Side-chain swaps in a minibinder against a bacterial Cu-Zn superoxide dismutase

The starting design was an 80-residue minibinder that laid its β-strands against strands of the target, a bacterial Cu-Zn superoxide dismutase. Every structure here was computed, and every verdict on binding was inferred from those structures without any measurement.

Target: MGKVLAAAVLVTLMTMGAAAKDKMEKKVVELKNAKGETVGTATLSASAKGGTKIQLRVKNLPPGEHAIHVHEKPVCEGPAFTSAGAHLNPGKKQHGLQNPQGHHMGDMVNFTVKKNGTSRETINASFPYTKESAIFANGGTALMIHAKADDHKTDPSGNAGDRIACGVIQ

Starting design: QPNLPVSIEIVFAKDTGIVFFYIYDKKDDVIHLVKLVLKNGKLPLSEDEFVEKYGRKFPDVPKEALRLAYRAAVETVKAN

Here is the predicted structure of the unmutated complex.
Amino acid sequence: MGKVLAAAVLVTLMTMGAAAKDKMEKKVVELKNAKGETVGTATLSASAKGGTKIQLRVKNLPPGEHAIHVHEKPVCEGPAFTSAGAHLNPGKKQHGLQNPQGHHMGDMVNFTVKKNGTSRETINASFPYTKESAIFANGGTALMIHAKADDHKTDPSGNAGDRIACGVIQ
Amino acid sequence: QPNLPVSIEIVFAKDTGIVFFYIYDKKDDVIHLVKLVLKNGKLPLSEDEFVEKYGRKFPDVPKEALRLAYRAAVETVKAN
């Protein structure tokens, strides 16, 4: 006699709660690779700690550690994404979260892509999530994923290698 | 085959009118991504059409999970 196994199904909604009525709306950044294929999203919202919370959901990326940064221009032209410009750096500092002369406003911790090419992580970035934030200035910025990990020290890019995915923050 | 948990996460990009469904199949450690662009503020498929299409495309995902995800997406779009 076989027992019917109940499938456990979780459906998670990403909605704003009542406590968020005075903060900026969440923004969803669609991330595309060099071929223009969607590889996932980054959902940006205000962090209770005063920065920006980034809920990263990606697939079809190379396994390993990857740098992620905010770049100064809201243009993601593949395949090289040079159109996004340099790291967002209104303070005119050097690259690197661990650089004594750092860091760029757009500098962030690394994230990990699993062997199956996916990542589901939350990153807390130090830049503010407000209308006046530099991430929204001058028509916006770009969120960039790099081929390699950021060493957090070496100007100008942390030796992070090629730009492999990009999405516009506006 | 044993029924394993499936998790479906819905992300609504209000500014662009795009709904993303992340279907997490924990058995195979696989993520399926469905991207639907709203038409006139509504999903471009009916509930039955959605369940039929993606039930065939992802046969290991229970149809009831897809139905619940569709209904949650409708509510998310209405609330925003």

On the binder's first strand, I8 and I10 paired backbone to backbone with target L10 and T12. Binder E9 formed salt bridges with target R57 and R120, while V11 and A13 rested against target V28. On the second strand, binder F20 and Y22 met the surface around target T41, and a loop beyond them reached target K114 and N116. Each new design was built from and compared with the working design, the best so far. Swaps always refer to binder residues.

The design with I10T ranked far worse. The backbone of I10 had hydrogen-bonded to target T12, but the variant could not be placed reliably. Threonine can make the same backbone bonds, so the lost hydrophobic bulk may have been supporting the strand.

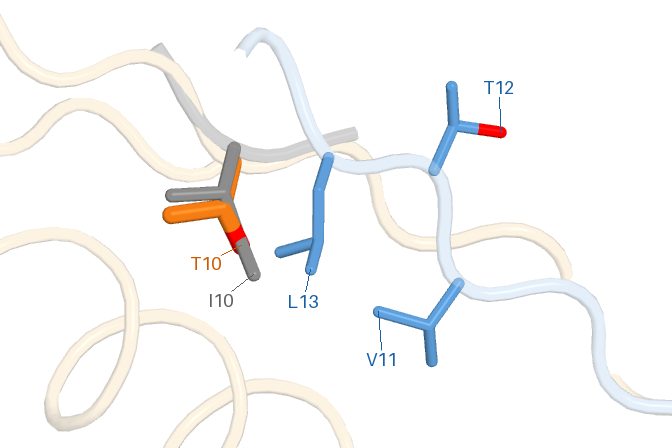
I10T overlaid on the earlier pose near target V11, T12 and L13, with the old side chain gray, the new one orange and target residues blue. The close-ups each come from a single predicted structure, whose polar contacts are dashed; a bond that most other predictions lack is treated as absent in the text.

Together, F20Q and Y22Q were predicted to impair binding severely. F20 had lain against target E30 and T41, and Y22 had hydrogen-bonded to T41 and leaned on R57. With both rings gone, the docking became uncertain. Flexible, polar glutamines probably cover this surface poorly, though neither swap was tested alone.

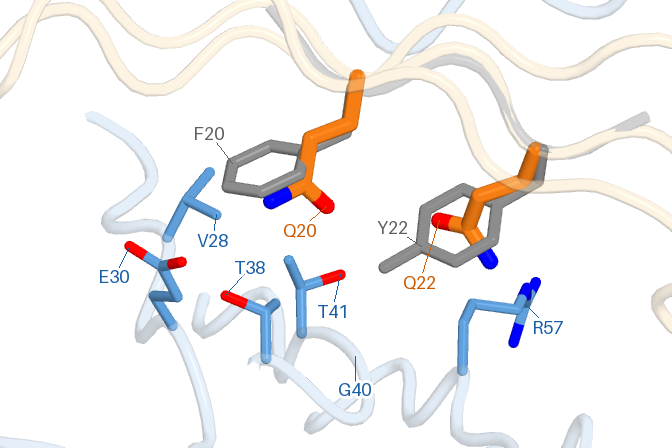
F20Q and Y22Q overlaid on the earlier pose near target E30, T41 and R57.

Pairing L4R with E9A also ranked far worse. L4, in a loop, had only grazed target A8, whereas E9 had touched T12 and M14 and bridged R57 and R120. No dependable pose emerged. Losing the acid between the arginines is a plausible cause, but the new arginine may have contributed.

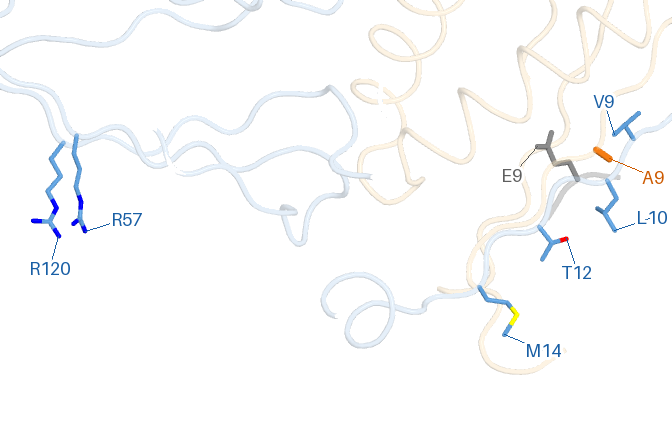
E9A with target T12, M14, R57 and R120.

Y22F was predicted to improve binding. Removing the hydroxyl ended the hydrogen bonds to target T41, and the ring now sat against G40, T41 and R57. This patch apparently suited close nonpolar contact better than a hydroxyl, which must shed water to bond there. F22 entered the working design.

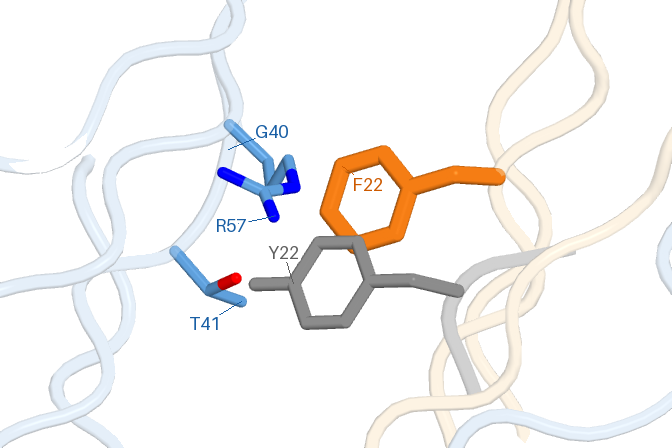
Y22F with target G40, T41 and R57.

A design carrying E9Y and N80M ranked much worse. Tyrosine lacks the charge that had paired E9 with target R57 and R120, while terminal N80 had no lasting target contact. The placement was again unreliable, consistent with a need for the acid, although the swaps were not separated.

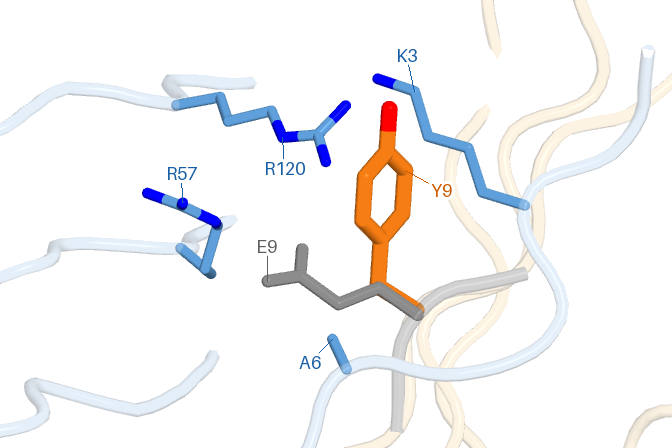
E9Y overlaid on the earlier pose near target R57 and R120.

P2S with V30P ranked better. Position 2 made no steady contact either way. In the loop before the third strand, V30 had touched target K59 and T118, and proline now met T118 and S119. Binder Y24 gained a hydrogen bond to target R57, and binder D29 moved its packing from target N116 to K114. Proline may have stiffened the loop in a useful shape, though the gain belonged to the pair. Both swaps were kept.

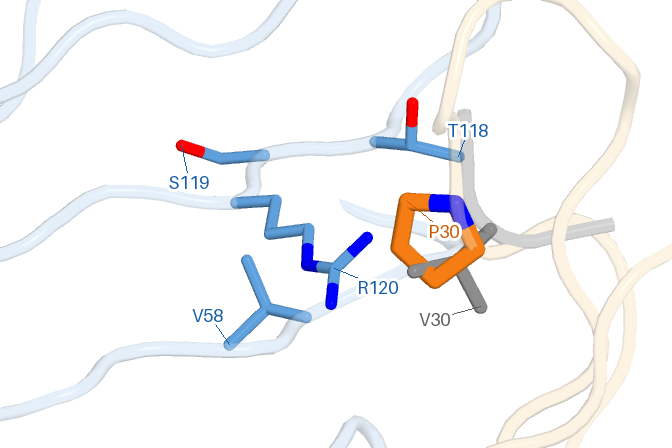
V30P near target T118 and S119, with the old binder overlaid on the new pose.

The swap P30L was predicted to impair binding greatly. Leucine touched target K59 and T118 but left S119, and the binder shifted. Binder F22 lost target G40, Y24 lost its bond to R57, and D29 no longer lay against K114. One loop residue thus seemed to influence the seating of the neighboring strand.

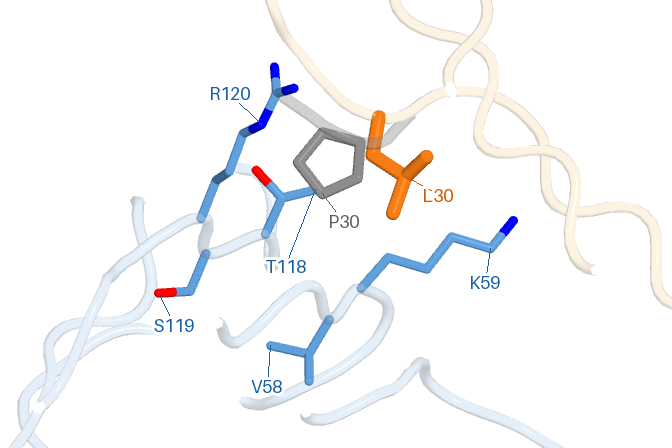
P30L with target K59, T118 and S119.

Combining S2N and P30A ranked worse. Position 2 still had no stable contact, and the small alanine held target T118 without reaching S119. Binder V11 gained target T41 and D29 returned from K114 to N116, but Y24 lost its bond to R57. The changes suggested a loosened loop, without excluding an effect of S2N.

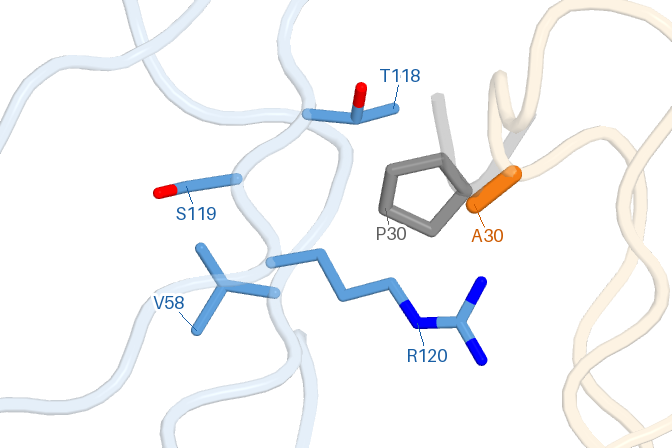
P30A with target T118 and S119.

With S2L and A13R, the design ranked far worse. S2 had no steady partner, while A13 had fitted against target V28. The variant found no trustworthy pose. A long, charged arginine may have crowded that small hydrophobic contact, but it was not tested alone.

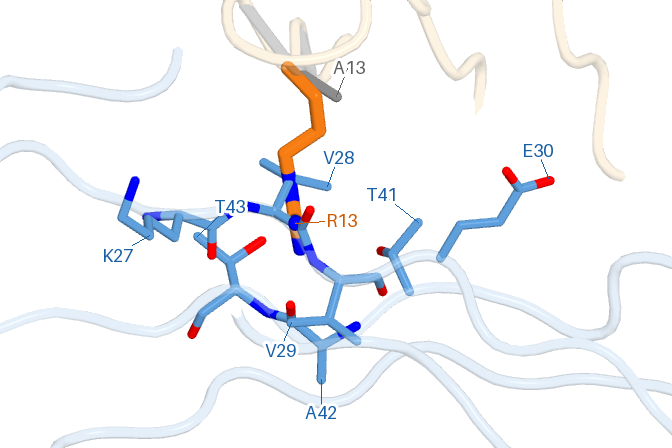
A13R overlaid on the earlier pose near target K27, V28 and E30.

F22Y together with I31K was predicted to weaken binding sharply. Tyrosine regained hydrogen bonds to target T41 but lost G40, and lysine on the third strand gave up the faint contact of I31 with target K59. The pose moved, breaking the bond from binder Y24 to target R57 and the contact of binder P30 with target S119. The result fitted the earlier preference for phenylalanine, though a lysine near K59 may also have hurt.

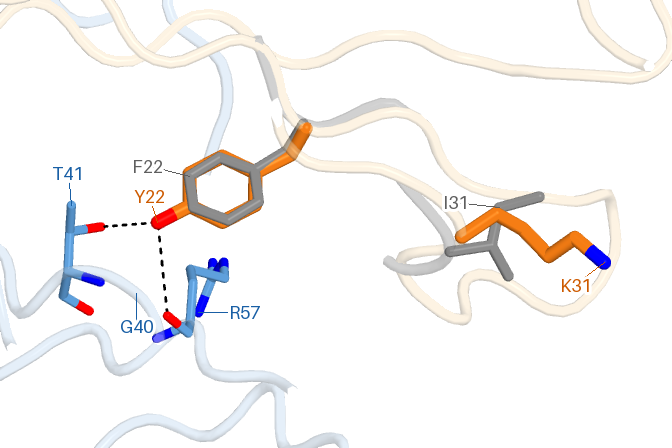
F22Y and I31K near target G40, T41 and R57, with the old binder overlaid on the new pose.

L68I ranked far worse. Neither residue, in the binder's second helix, touched the target consistently, yet binder D28 lost its salt bridge to target R120. Isoleucine branches close to the backbone and might have disturbed the helix, but the contacts did not explain so large a drop.

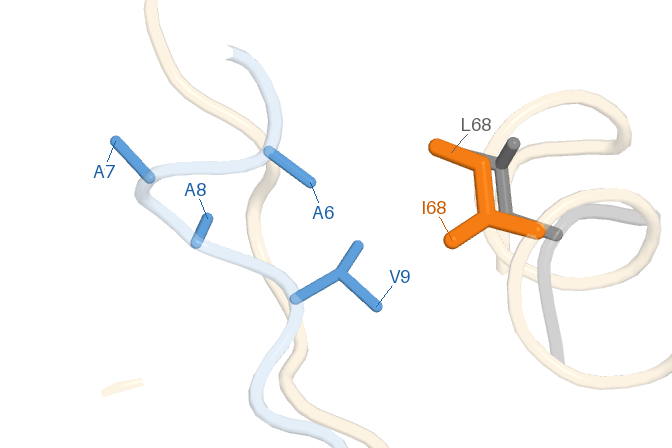
L68I with target A6, A7, A8 and V9.

The pair L33W and N80S ranked much worse. On the third strand, L33 had only brushed target T38, V39, G40 and K59, whereas tryptophan pressed against all of them and V58. Position 80 stayed out of contact. Binder F22 lost target G40, D29 its packing against K114, and P30 its contact with S119. The large ring probably gained surface at its neighbors' expense.

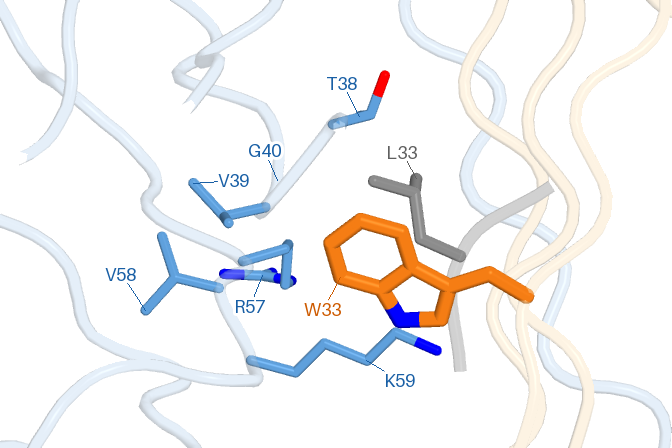
L33W with target T38, V39, G40, V58 and K59.

P30I ranked about the same as the working design. Isoleucine lost target S119 but spread over R57, V58, K59 and T118, and binder D29 stopped resting against K114. Unlike leucine, it preserved the pose and the bond from Y24 to target R57, so shape appeared to matter more than size. Proline stayed.

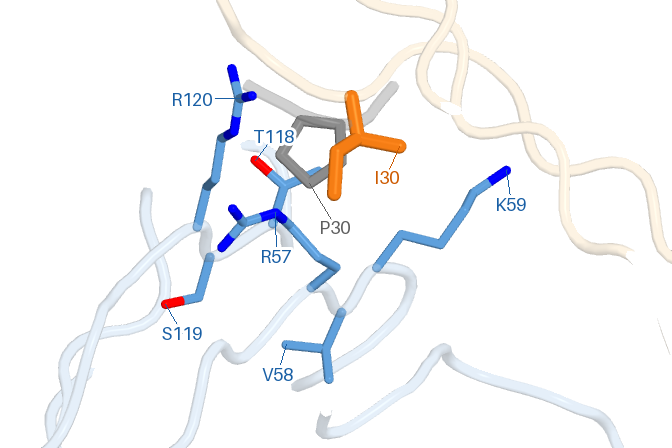
P30I with target R57, V58, K59 and T118.

Introducing I31Q was predicted to impair binding markedly. Like isoleucine, glutamine only skimmed target K59. Binder V6 gained backbone pairing with target A8 and V11 gained M14, but Y24 lost its bond to R57 and P30 lost S119. Isoleucine favors strands, so it may have been holding the adjacent loop in place.

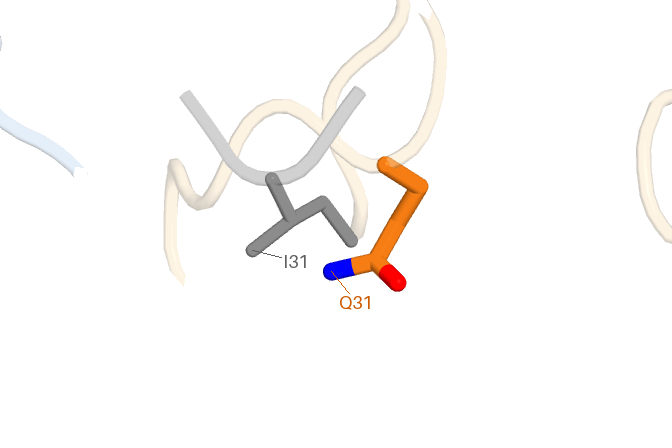
I31Q, with no target residue close enough to be drawn.

L4A with F20E ranked far worse. L4 had no steady contact by then, while F20 had covered target E30 and T41. The variant's position on the target was uncertain. Glutamate removed the ring and put an acid beside E30, a likely source of repulsion, although L4A could have shared the blame.

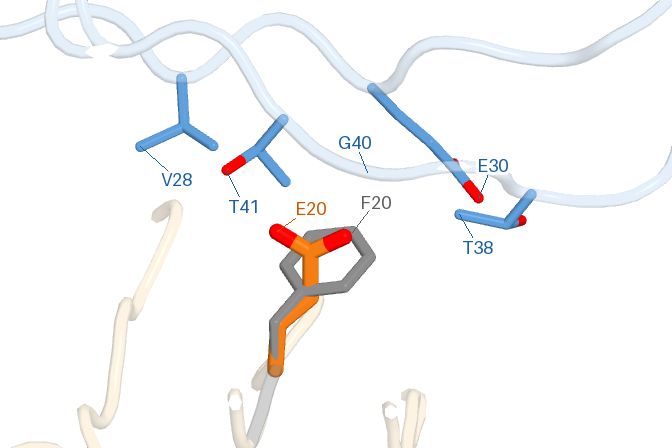
F20E overlaid on the earlier pose near target E30 and T41.

F12Y and A65K together were predicted to improve binding. Position 12, on the first strand, remained in only marginal contact with target V28, and position 65, in the second helix, had no steady contact before or after. The pose shifted, but the contacts did not account for the gain or assign it to either swap. Both joined the working design.

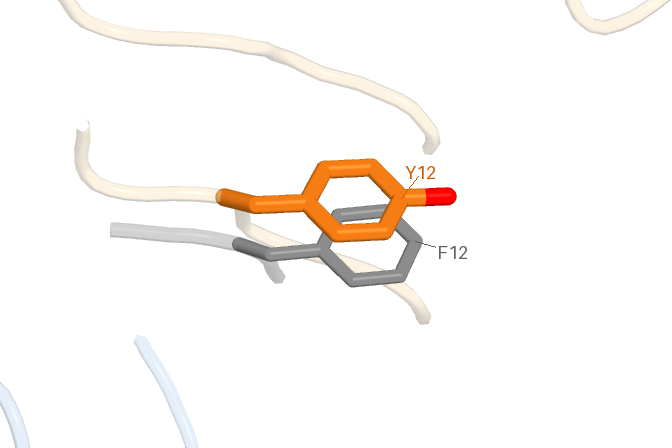
F12Y, with no target residue close enough to be drawn.

The design with P30R and L68F ranked far worse. Arginine left target T118 and S119 and scarcely reached N116, while position 68 still made no lasting contact. As the pose shifted, binder I31 gained target T118 and L33 gained K59, but D28 lost its salt bridge to R120 and D29 its packing against K114. Positive charge probably suited this basic region poorly, though L68I alone had broken the same bridge.

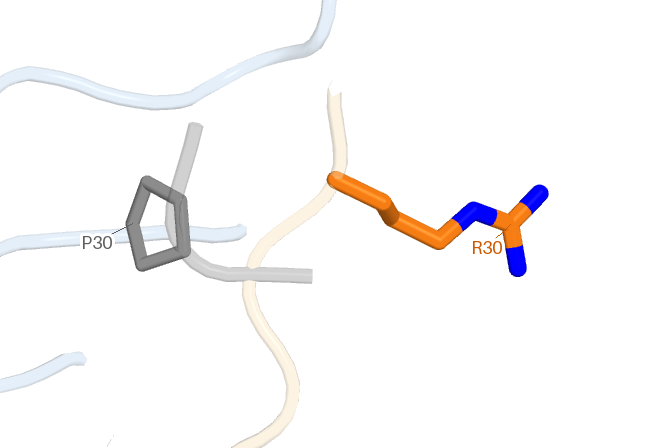
P30R with the old binder overlaid on the new pose and no target residue close enough to be drawn.

The best design overall carried P2S, F12Y, Y22F, V30P and A65K. It ranked far better than the start, and its interface was predicted with confidence.

Final design: QSNLPVSIEIVYAKDTGIVFFFIYDKKDDPIHLVKLVLKNGKLPLSEDEFVEKYGRKFPDVPKEKLRLAYRAAVETVKAN

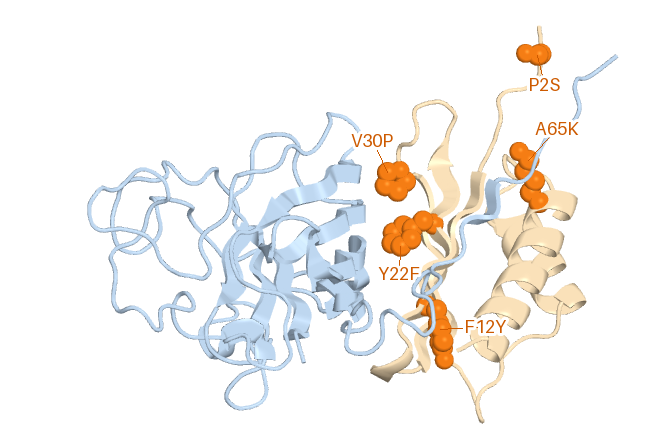
The final complex, with the target pale blue, the binder pale orange and side chains that differ from the start as orange spheres.

The predictions favored a binder with a nonpolar center and complementary charges around it. At the center, F20 covered target E30 and T41, F22 covered G40, T41 and R57, and the compact V11 and A13 met V28. Around them, binder E9 paired with target R57 and R120, D28 with R120, D29 with K114, D15 with K27 and K35 with E30, while Y24 hydrogen-bonded to R57 and R120. At position 30, beside target T118, proline or isoleucine fared best.

The predictions disfavored leucine at 30, a hydroxyl on the ring at 22, polar replacements for I10 or I31, and isoleucine at 68, so residues with little side-chain contact mattered too. On the weaker evidence of paired swaps, they also argued against removing the acid at 9 or the ring at 20, placing arginine at 13 or 30, and putting tryptophan at 33.